# Nanobody substitutions against a MO25-like protein

The target is a MO25-like protein from Aegilops tauschii subsp. strangulata.

Target sequence: FFQLLGDILLERTNSSVMLRYVSSKENLIVLMNLLRDPSQPIQVEAFHIFKLFTANKNKPRDITSILVANKSKIIRFLNAFTLEKEDRVFESDKAQVLADVMAMKL

Starting nanobody, numbered sequentially: QVQLVESGGGLVRPGGSLRLSCAASGSSITLLDLGWYRQAPGKQRELVARINLLGGINYADSVKGRFTISRDNAKNAVYLQMNSLKPEDTAVYYCNARSMLRPTDQYWGQGTQVTVSS

Backbone model:
Amino acid sequence: FFQLLGDILLERTNSSVMLRYVSSKENLIVLMNLLRDPSQPIQVEAFHIFKLFTANKNKPRDITSILVANKSKIIRFLNAFTLEKEDRVFESDKAQVLADVMAMKL
Amino acid sequence: QVQLVESGGGLVRPGGSLRLSCAASGSSITLLDLGWYRQAPGKQRELVARINLLGGINYADSVKGRFTISRDNAKNAVYLQMNSLKPEDTAVYYCNARSMLRPTDQYWGQGTQVTVSS
Repeated sequence: FFQLLGDILLERTNSSVMLRYVSSKENLIVLMNLLRDPSQPIQVEAFHIFKLFTANKNKPRDITSILVANKSKIIRFLNAFTLEKEDRVFESDKAQVLADVMAMKL
Repeated sequence: QVQLVESGGGLVRPGGSLRLSCAASGSSITLLDLGWYRQAPGKQRELVARINLLGGINYADSVKGRFTISRDNAKNAVYLQMNSLKPEDTAVYYCNARSMLRPTDQYWGQGTQVTVSS
């Protein structure tokens, strides 16, 4: 079985490594492309990692700039992003990410 | 696996303060979102406060300005400072921990009673 990036982050990470990861615009761009992957398991894993970028209270300006520049696209994607099976935790996470993205400003 | 044990509940007069503690064991809370929920008799459990692994904090509107959530990753603990307590704050308070990366990894404590009464 392949280790997903999320599993690697959980196994090898302390707070400073996580902060460094979510401060990289290159990592964010990779994740935003993975959100558009035709494989839903990949989309779901990318979403769980994407949440960390939006959850960071002290986002670097380049991270905020990318998210704000793509605000409308992210909102449309999240509104259309559903799981086959009802999942209240997934929907709660989506709602939080939507709220965070809607509130972002440069 | 994470086990959570709440403490610090009790009886307090209106306007008083309490500090709830939640001790975690089994695994580190460093990469977890942590929160406090409460449930009054005959009501659904509701969010009181959450603190995520990256410093984001959210409060229910009914407690903003009165309650403060904090975490101490070195002590594997999460706290809720409750000031200016009101009778409507009376409830069982539950500590919650969950992974943002693996949302099915969610853990609850047994609860601690907070009663605000004259």

Every structure and binding outcome here is predicted by computation rather than measured.

## The CDR loops at target Leu10 and Leu52

Candidate 1 gives the nanobody histidine in place of Leu31, tyrosine in place of Leu54 and glutamine in place of Gly55. It comes out far behind the starting reference in the prediction. Leu31 originally rests against target Leu10 and Thr13, and Leu54 against target Val22, Leu52 and Asn56. Aromatic rings may fit these spots poorly, but the model cannot place the variant reliably.

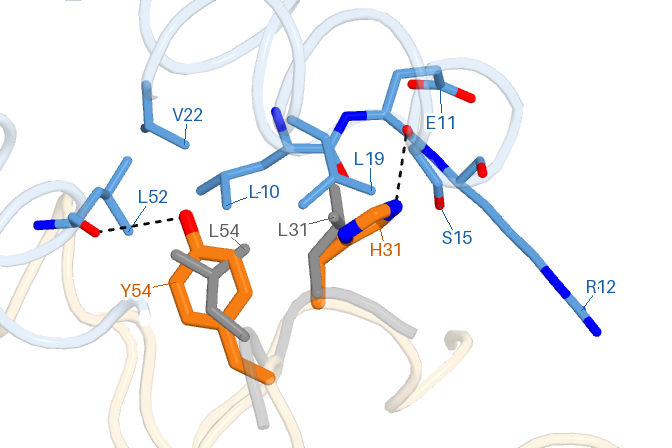
Tyr54 and His31 near target Leu10, Val22 and Leu52, with old side chains gray, new ones orange and target residues blue. Here and below, any dashes link polar atoms that lie close in one sampled model; only those that persist from model to model count as bonds in the text.

With isoleucine in place of Leu53, leucine in place of Arg102 and alanine in place of Pro103, candidate 2 scores far below the reference. No dependable complex emerges. Leucine cannot reproduce Arg102's salt bridge to target Asp7, and alanine lacks the ring that Pro103 sets against target His48.

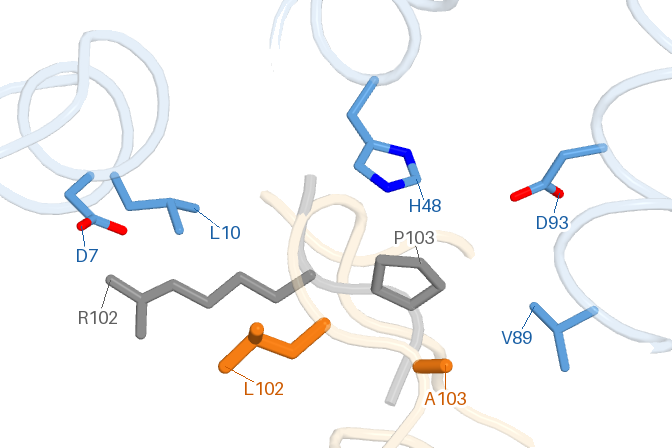
Leu102 and Ala103, overlaid on the reference pose, near target Asp7, Leu10 and His48.

Candidate 3 carries arginine in place of Gly56, tyrosine in place of Leu101 and arginine in place of Pro103. By the model, it is far less likely to bind. Leu101 normally nestles among target Leu10, Ile49 and Leu52. All the new side chains are larger, so crowding is plausible, though the binding geometry is uncertain.

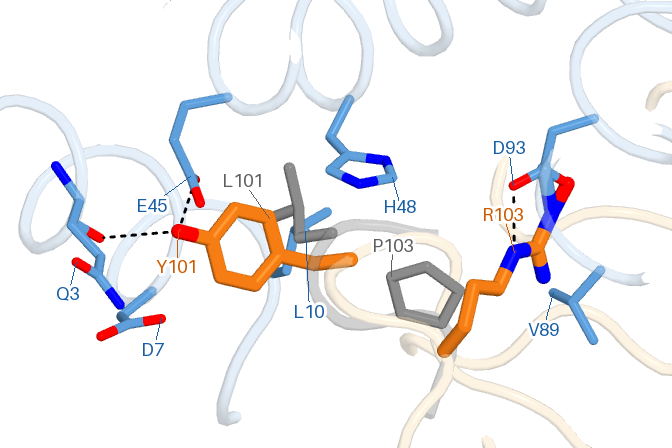
Tyr101 and Arg103 near target Leu10, Glu45 and His48.

## The CDR1 edge and the CDR3 tip

Serine in place of Thr30 and asparagine in place of Ser99 put candidate 4 ahead in the prediction, and it becomes the reference. Position 30 only grazes target Ser15 either way. Asn99 reaches target Leu10, where the shorter serine had no stable partner. Binder Leu101 also gains target His48, while Leu53 loosens from target Leu52. The extra reach at 99 may explain the gain, but neither substitution is tested alone.

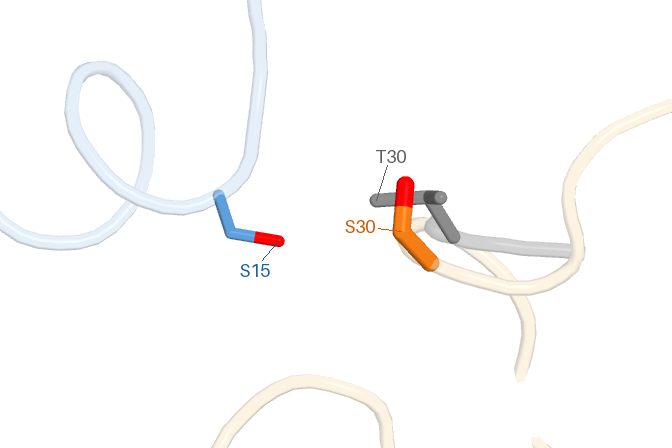
Serine in place of Thr30, beside target Ser15.

Candidate 5 has arginine in place of Leu31, leucine in place of Asn52 and aspartate in place of Asn58. It scores far below the reference, and its placement is unreliable. Leucine's side chain cannot supply Asn52's hydrogen bond to the target Ala55 backbone, and arginine brings charge where Leu31 lies against target Thr13 and Asn14. Either could contribute.

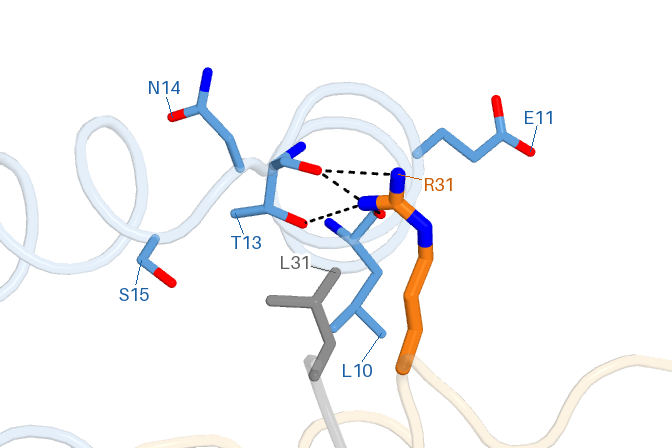
Arginine in place of Leu31, near target Thr13 and Asn14.

In candidate 6, tryptophan in place of Arg102 and tyrosine in place of Pro103 are predicted to weaken binding greatly. In the reference, Arg102 pairs with target Asp7 and Glu45, and Pro103 touches target His48 and Val89. The variant has no trustworthy docking, perhaps because aromatic bulk supplies neither the charge nor proline's backbone restraint.

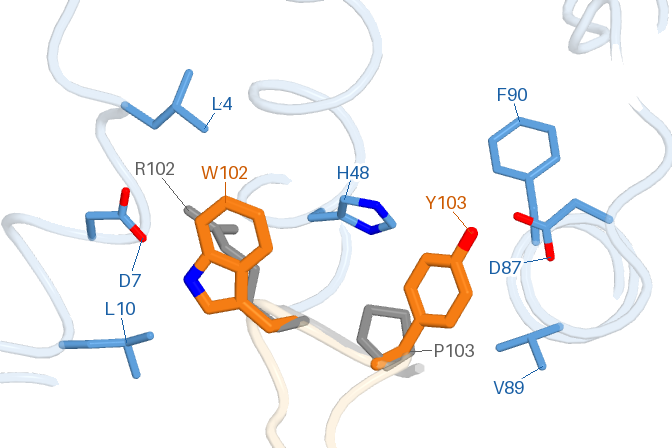
Trp102 and Tyr103, overlaid on the reference pose, near target Asp7, His48 and Val89.

Candidate 7, with threonine in place of Asn58 and tyrosine in place of Arg102, also falls far behind in the prediction. The model finds no convincing arrangement. Since Asn58 only brushes target Gln96, removing the positive charge beside target Asp7 and Glu45 is the likelier cause.

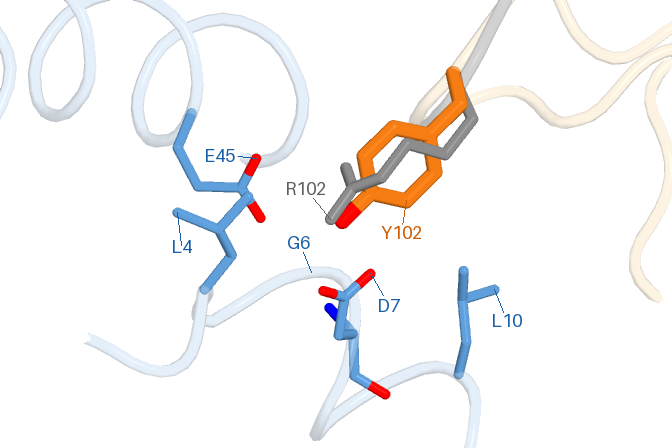
Tyrosine in place of Arg102, overlaid on the reference pose, near target Asp7 and Glu45.

Candidate 8 combines threonine in place of Ser30 with tyrosine in place of Leu101, and scores below the reference. Tyr101 hydrogen-bonds to target Glu45 and the target Phe2 backbone, but gives up leucine's contact with target Leu52. Binder Arg102 meanwhile loses its Glu45 salt bridge. The new polar bonds may not repay those losses, although restoring Thr30 could also matter.

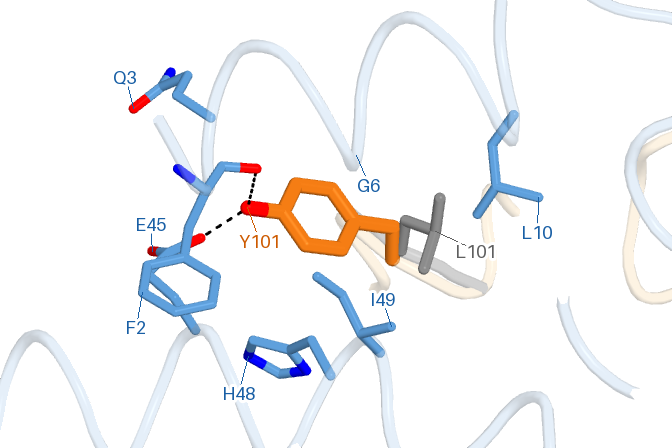
Tyrosine in place of Leu101, among target Phe2, Leu10, Glu45 and Ile49.

## The surface from target Thr13 to Leu52

Candidate 9 introduces isoleucine in place of Leu31, proline in place of Leu53 and isoleucine in place of Leu101. The combination is predicted to boost binding greatly and becomes the reference, retaining Ser30 and Asn99. Ile31 keeps target Thr13 and Asn14 and adds Met18. Pro53 settles against that methionine, which Leu53 only skimmed, and binder Leu54 gains target Met18 and Ala55. Ile101 drops target His48 but holds Leu10, Ile49 and Leu52. Enclosing the greasy Met18 side chain plausibly drives the gain, though no substitution can be credited individually.

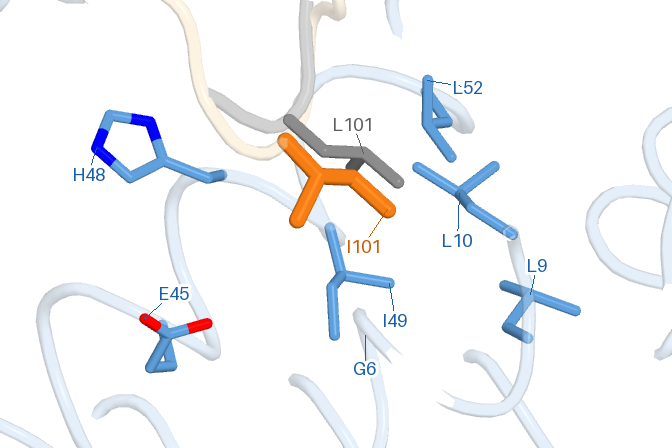
Isoleucine in place of Leu101, among target Leu10, Ile49 and Leu52.

Methionine in place of Ile31 and threonine in place of Leu54 leave candidate 10 far less likely to bind, by the model. Met31 preserves isoleucine's partners and adds target Ser15. Leu54, however, spans target Met18, Leu19, Val22, Leu52, Ala55 and Asn56, with a backbone hydrogen bond to Lys57, whereas Thr54 retains only Leu19. Binder Pro53 also leaves Met18. Threonine seems too short and polar for this hollow.

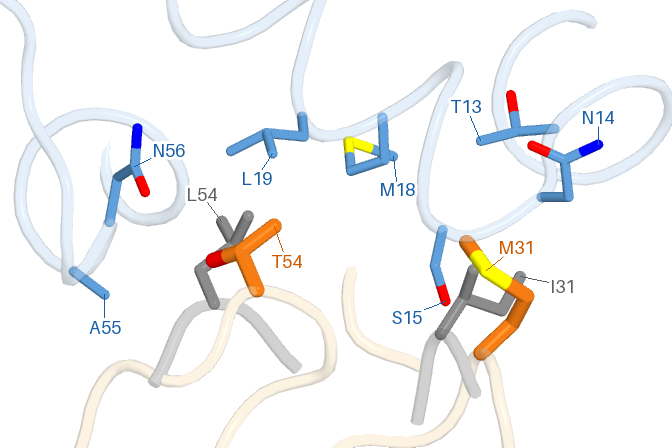
Thr54 and Met31 near target Asn14, Met18, Leu19 and Ala55.

Candidate 11 uses aspartate in place of Ser30, leucine in place of Ile31 and lysine in place of Gly56, and comes out far behind in the prediction. Asp30 hydrogen-bonds to target Ser15, and Lys56 forms a salt bridge with target Asp100. Yet binder positions 31 and 53 lose Met18, Leu54 loses target Val22, and Asn52 loses its bond to target Ala55. Gains at the rim apparently cannot offset a loosened centre.

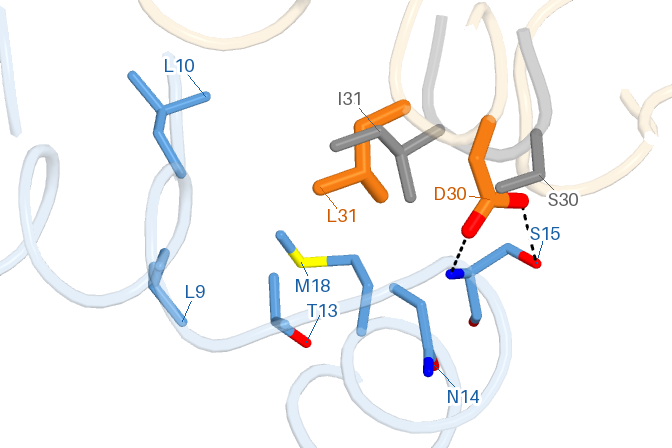
Leu31 and Asp30 near target Asn14, Ser15 and Met18.

For candidate 12, glutamine in place of Leu54, alanine in place of Ile101 and serine in place of Arg102 are predicted to diminish binding sharply. The model cannot settle on a complex. The substitutions remove the leucine and isoleucine flanking target Leu52 along with the charge facing target Asp7 and Glu45, so their effects are inseparable.

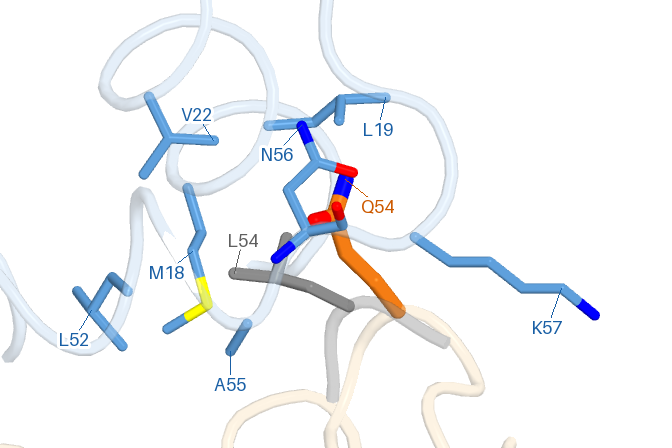
Glutamine in place of Leu54, overlaid on the reference pose, near target Met18, Val22 and Leu52.

## The CDR2 glycines and the CDR3 flank

Candidate 13 has threonine in place of Ser30, leucine in place of Gly55 and glycine in place of Pro103. It scores far below the reference. Thr30 and Leu55 make firmer contact with target Ser15 and Lys57, respectively. Gly103, though, loses target His48 and nearly loses Val89, while binder Ile101 slips off target Ile49. A more flexible CDR3 may be responsible.

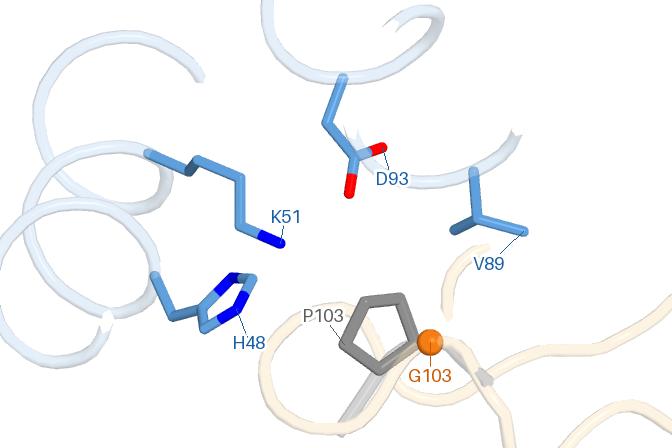
Glycine in place of Pro103, near target His48 and Val89.

Serine in place of Gly56, arginine in place of Pro103 and asparagine in place of Thr104 are predicted to weaken binding greatly in candidate 14. Ser56 adds a hydrogen bond to the target Ala55 backbone. Arg103 keeps target His48, but both it and Asn104 lose touch with Val89, and binder Arg102 parts from target Glu45. Proline may help hold its neighbours in position.

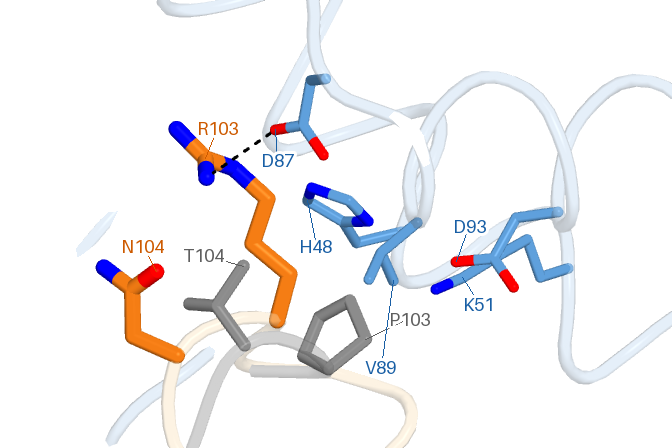
Arg103 and Asn104 near target His48, Val89 and Asp93.

Candidate 15, with glutamine in place of Ser30 and glutamate in place of Gly56, comes out behind in the prediction. Gln30 hydrogen-bonds to target Ser15 and Glu56 to target Gln96, but the glutamate sits near the similarly charged target Asp100. Binder Met100 also stops leaning on target Lys51. Repulsion may contribute, but positive and neutral replacements at 56 appear in lower-scoring candidates too, suggesting that glycine's small size or backbone freedom matters.

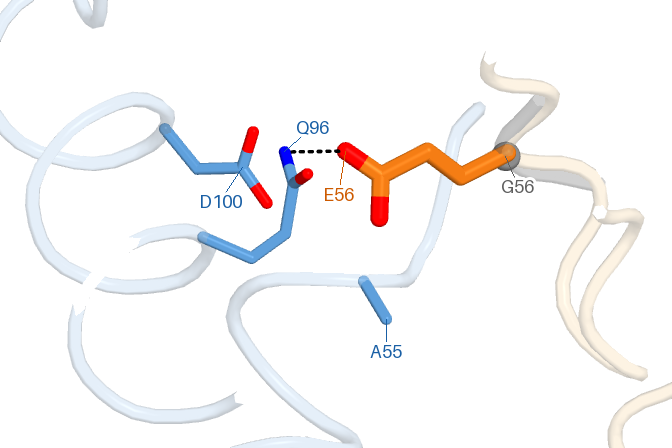
Glutamate in place of Gly56, near target Ala55, Gln96 and Asp100.

Candidate 16 takes proline in place of Ser30, alanine in place of Gly56 and threonine in place of Arg102. The model rates it far less likely to bind and gives it no reliable position. Ser30 and Gly56 have only glancing contacts, so the missing salt bridges to target Asp7 and Glu45 are the leading suspect.

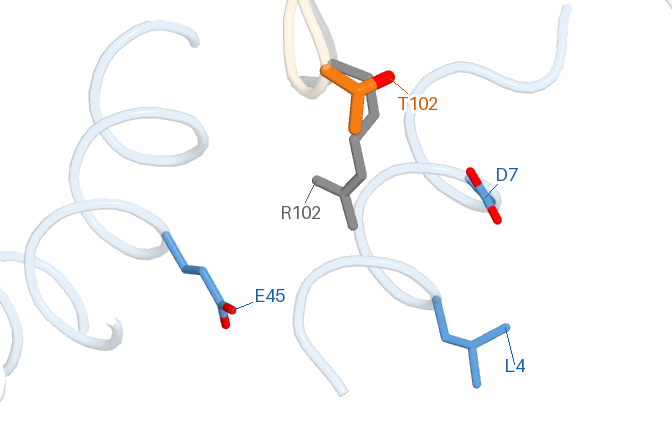
Threonine in place of Arg102, near target Asp7 and Glu45.

## What the predictions favor on this target

Candidate 9 is the best design overall, scoring far above the start with a confidently modelled interface. It carries the substitutions Ser30, Ile31, Pro53, Asn99 and Ile101.

Its sequence: QVQLVESGGGLVRPGGSLRLSCAASGSSISILDLGWYRQAPGKQRELVARINPLGGINYADSVKGRFTISRDNAKNAVYLQMNSLKPEDTAVYYCNARNMIRPTDQYWGQGTQVTVSS

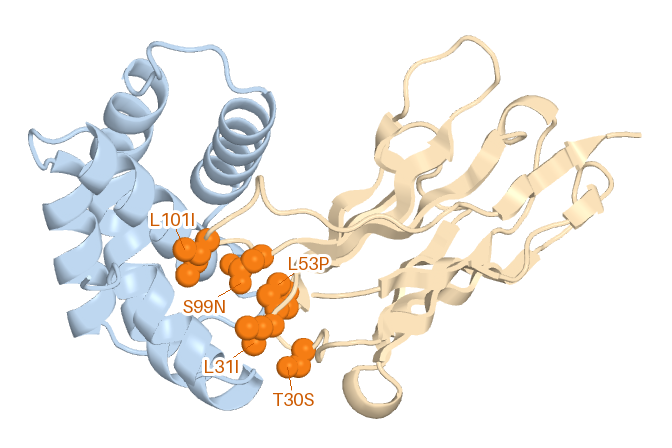
The final complex, with the target pale blue, the binder pale orange and side chains differing from the start as orange spheres.

The predictions favor an aliphatic centre. Binder Ile31, Pro53 and Leu54 surround target Met18, with Leu54 extending to Val22 and Leu52. Binder Ile101 covers target Leu10, Ile49 and Leu52, assisted by Asn99 at Leu10 and Met100 at Lys51, Leu52 and Ala55.

Around that centre, they favor arginine at binder position 102, facing target Asp7 and Glu45, and proline at 103, against target His48 and Val89. Every candidate replacing Arg102 lacks a reliable modelled complex. Binder Asn52 bonds to the target Ala55 backbone, and Arg98, never varied, pairs with target Asp93.

The predictions disfavor aromatic or polar replacements at binder positions 54 and 101, replacing Gly55 or Gly56, and adding rim hydrogen bonds at the expense of central packing. Because every candidate combines substitutions, each of these preferences remains an inference.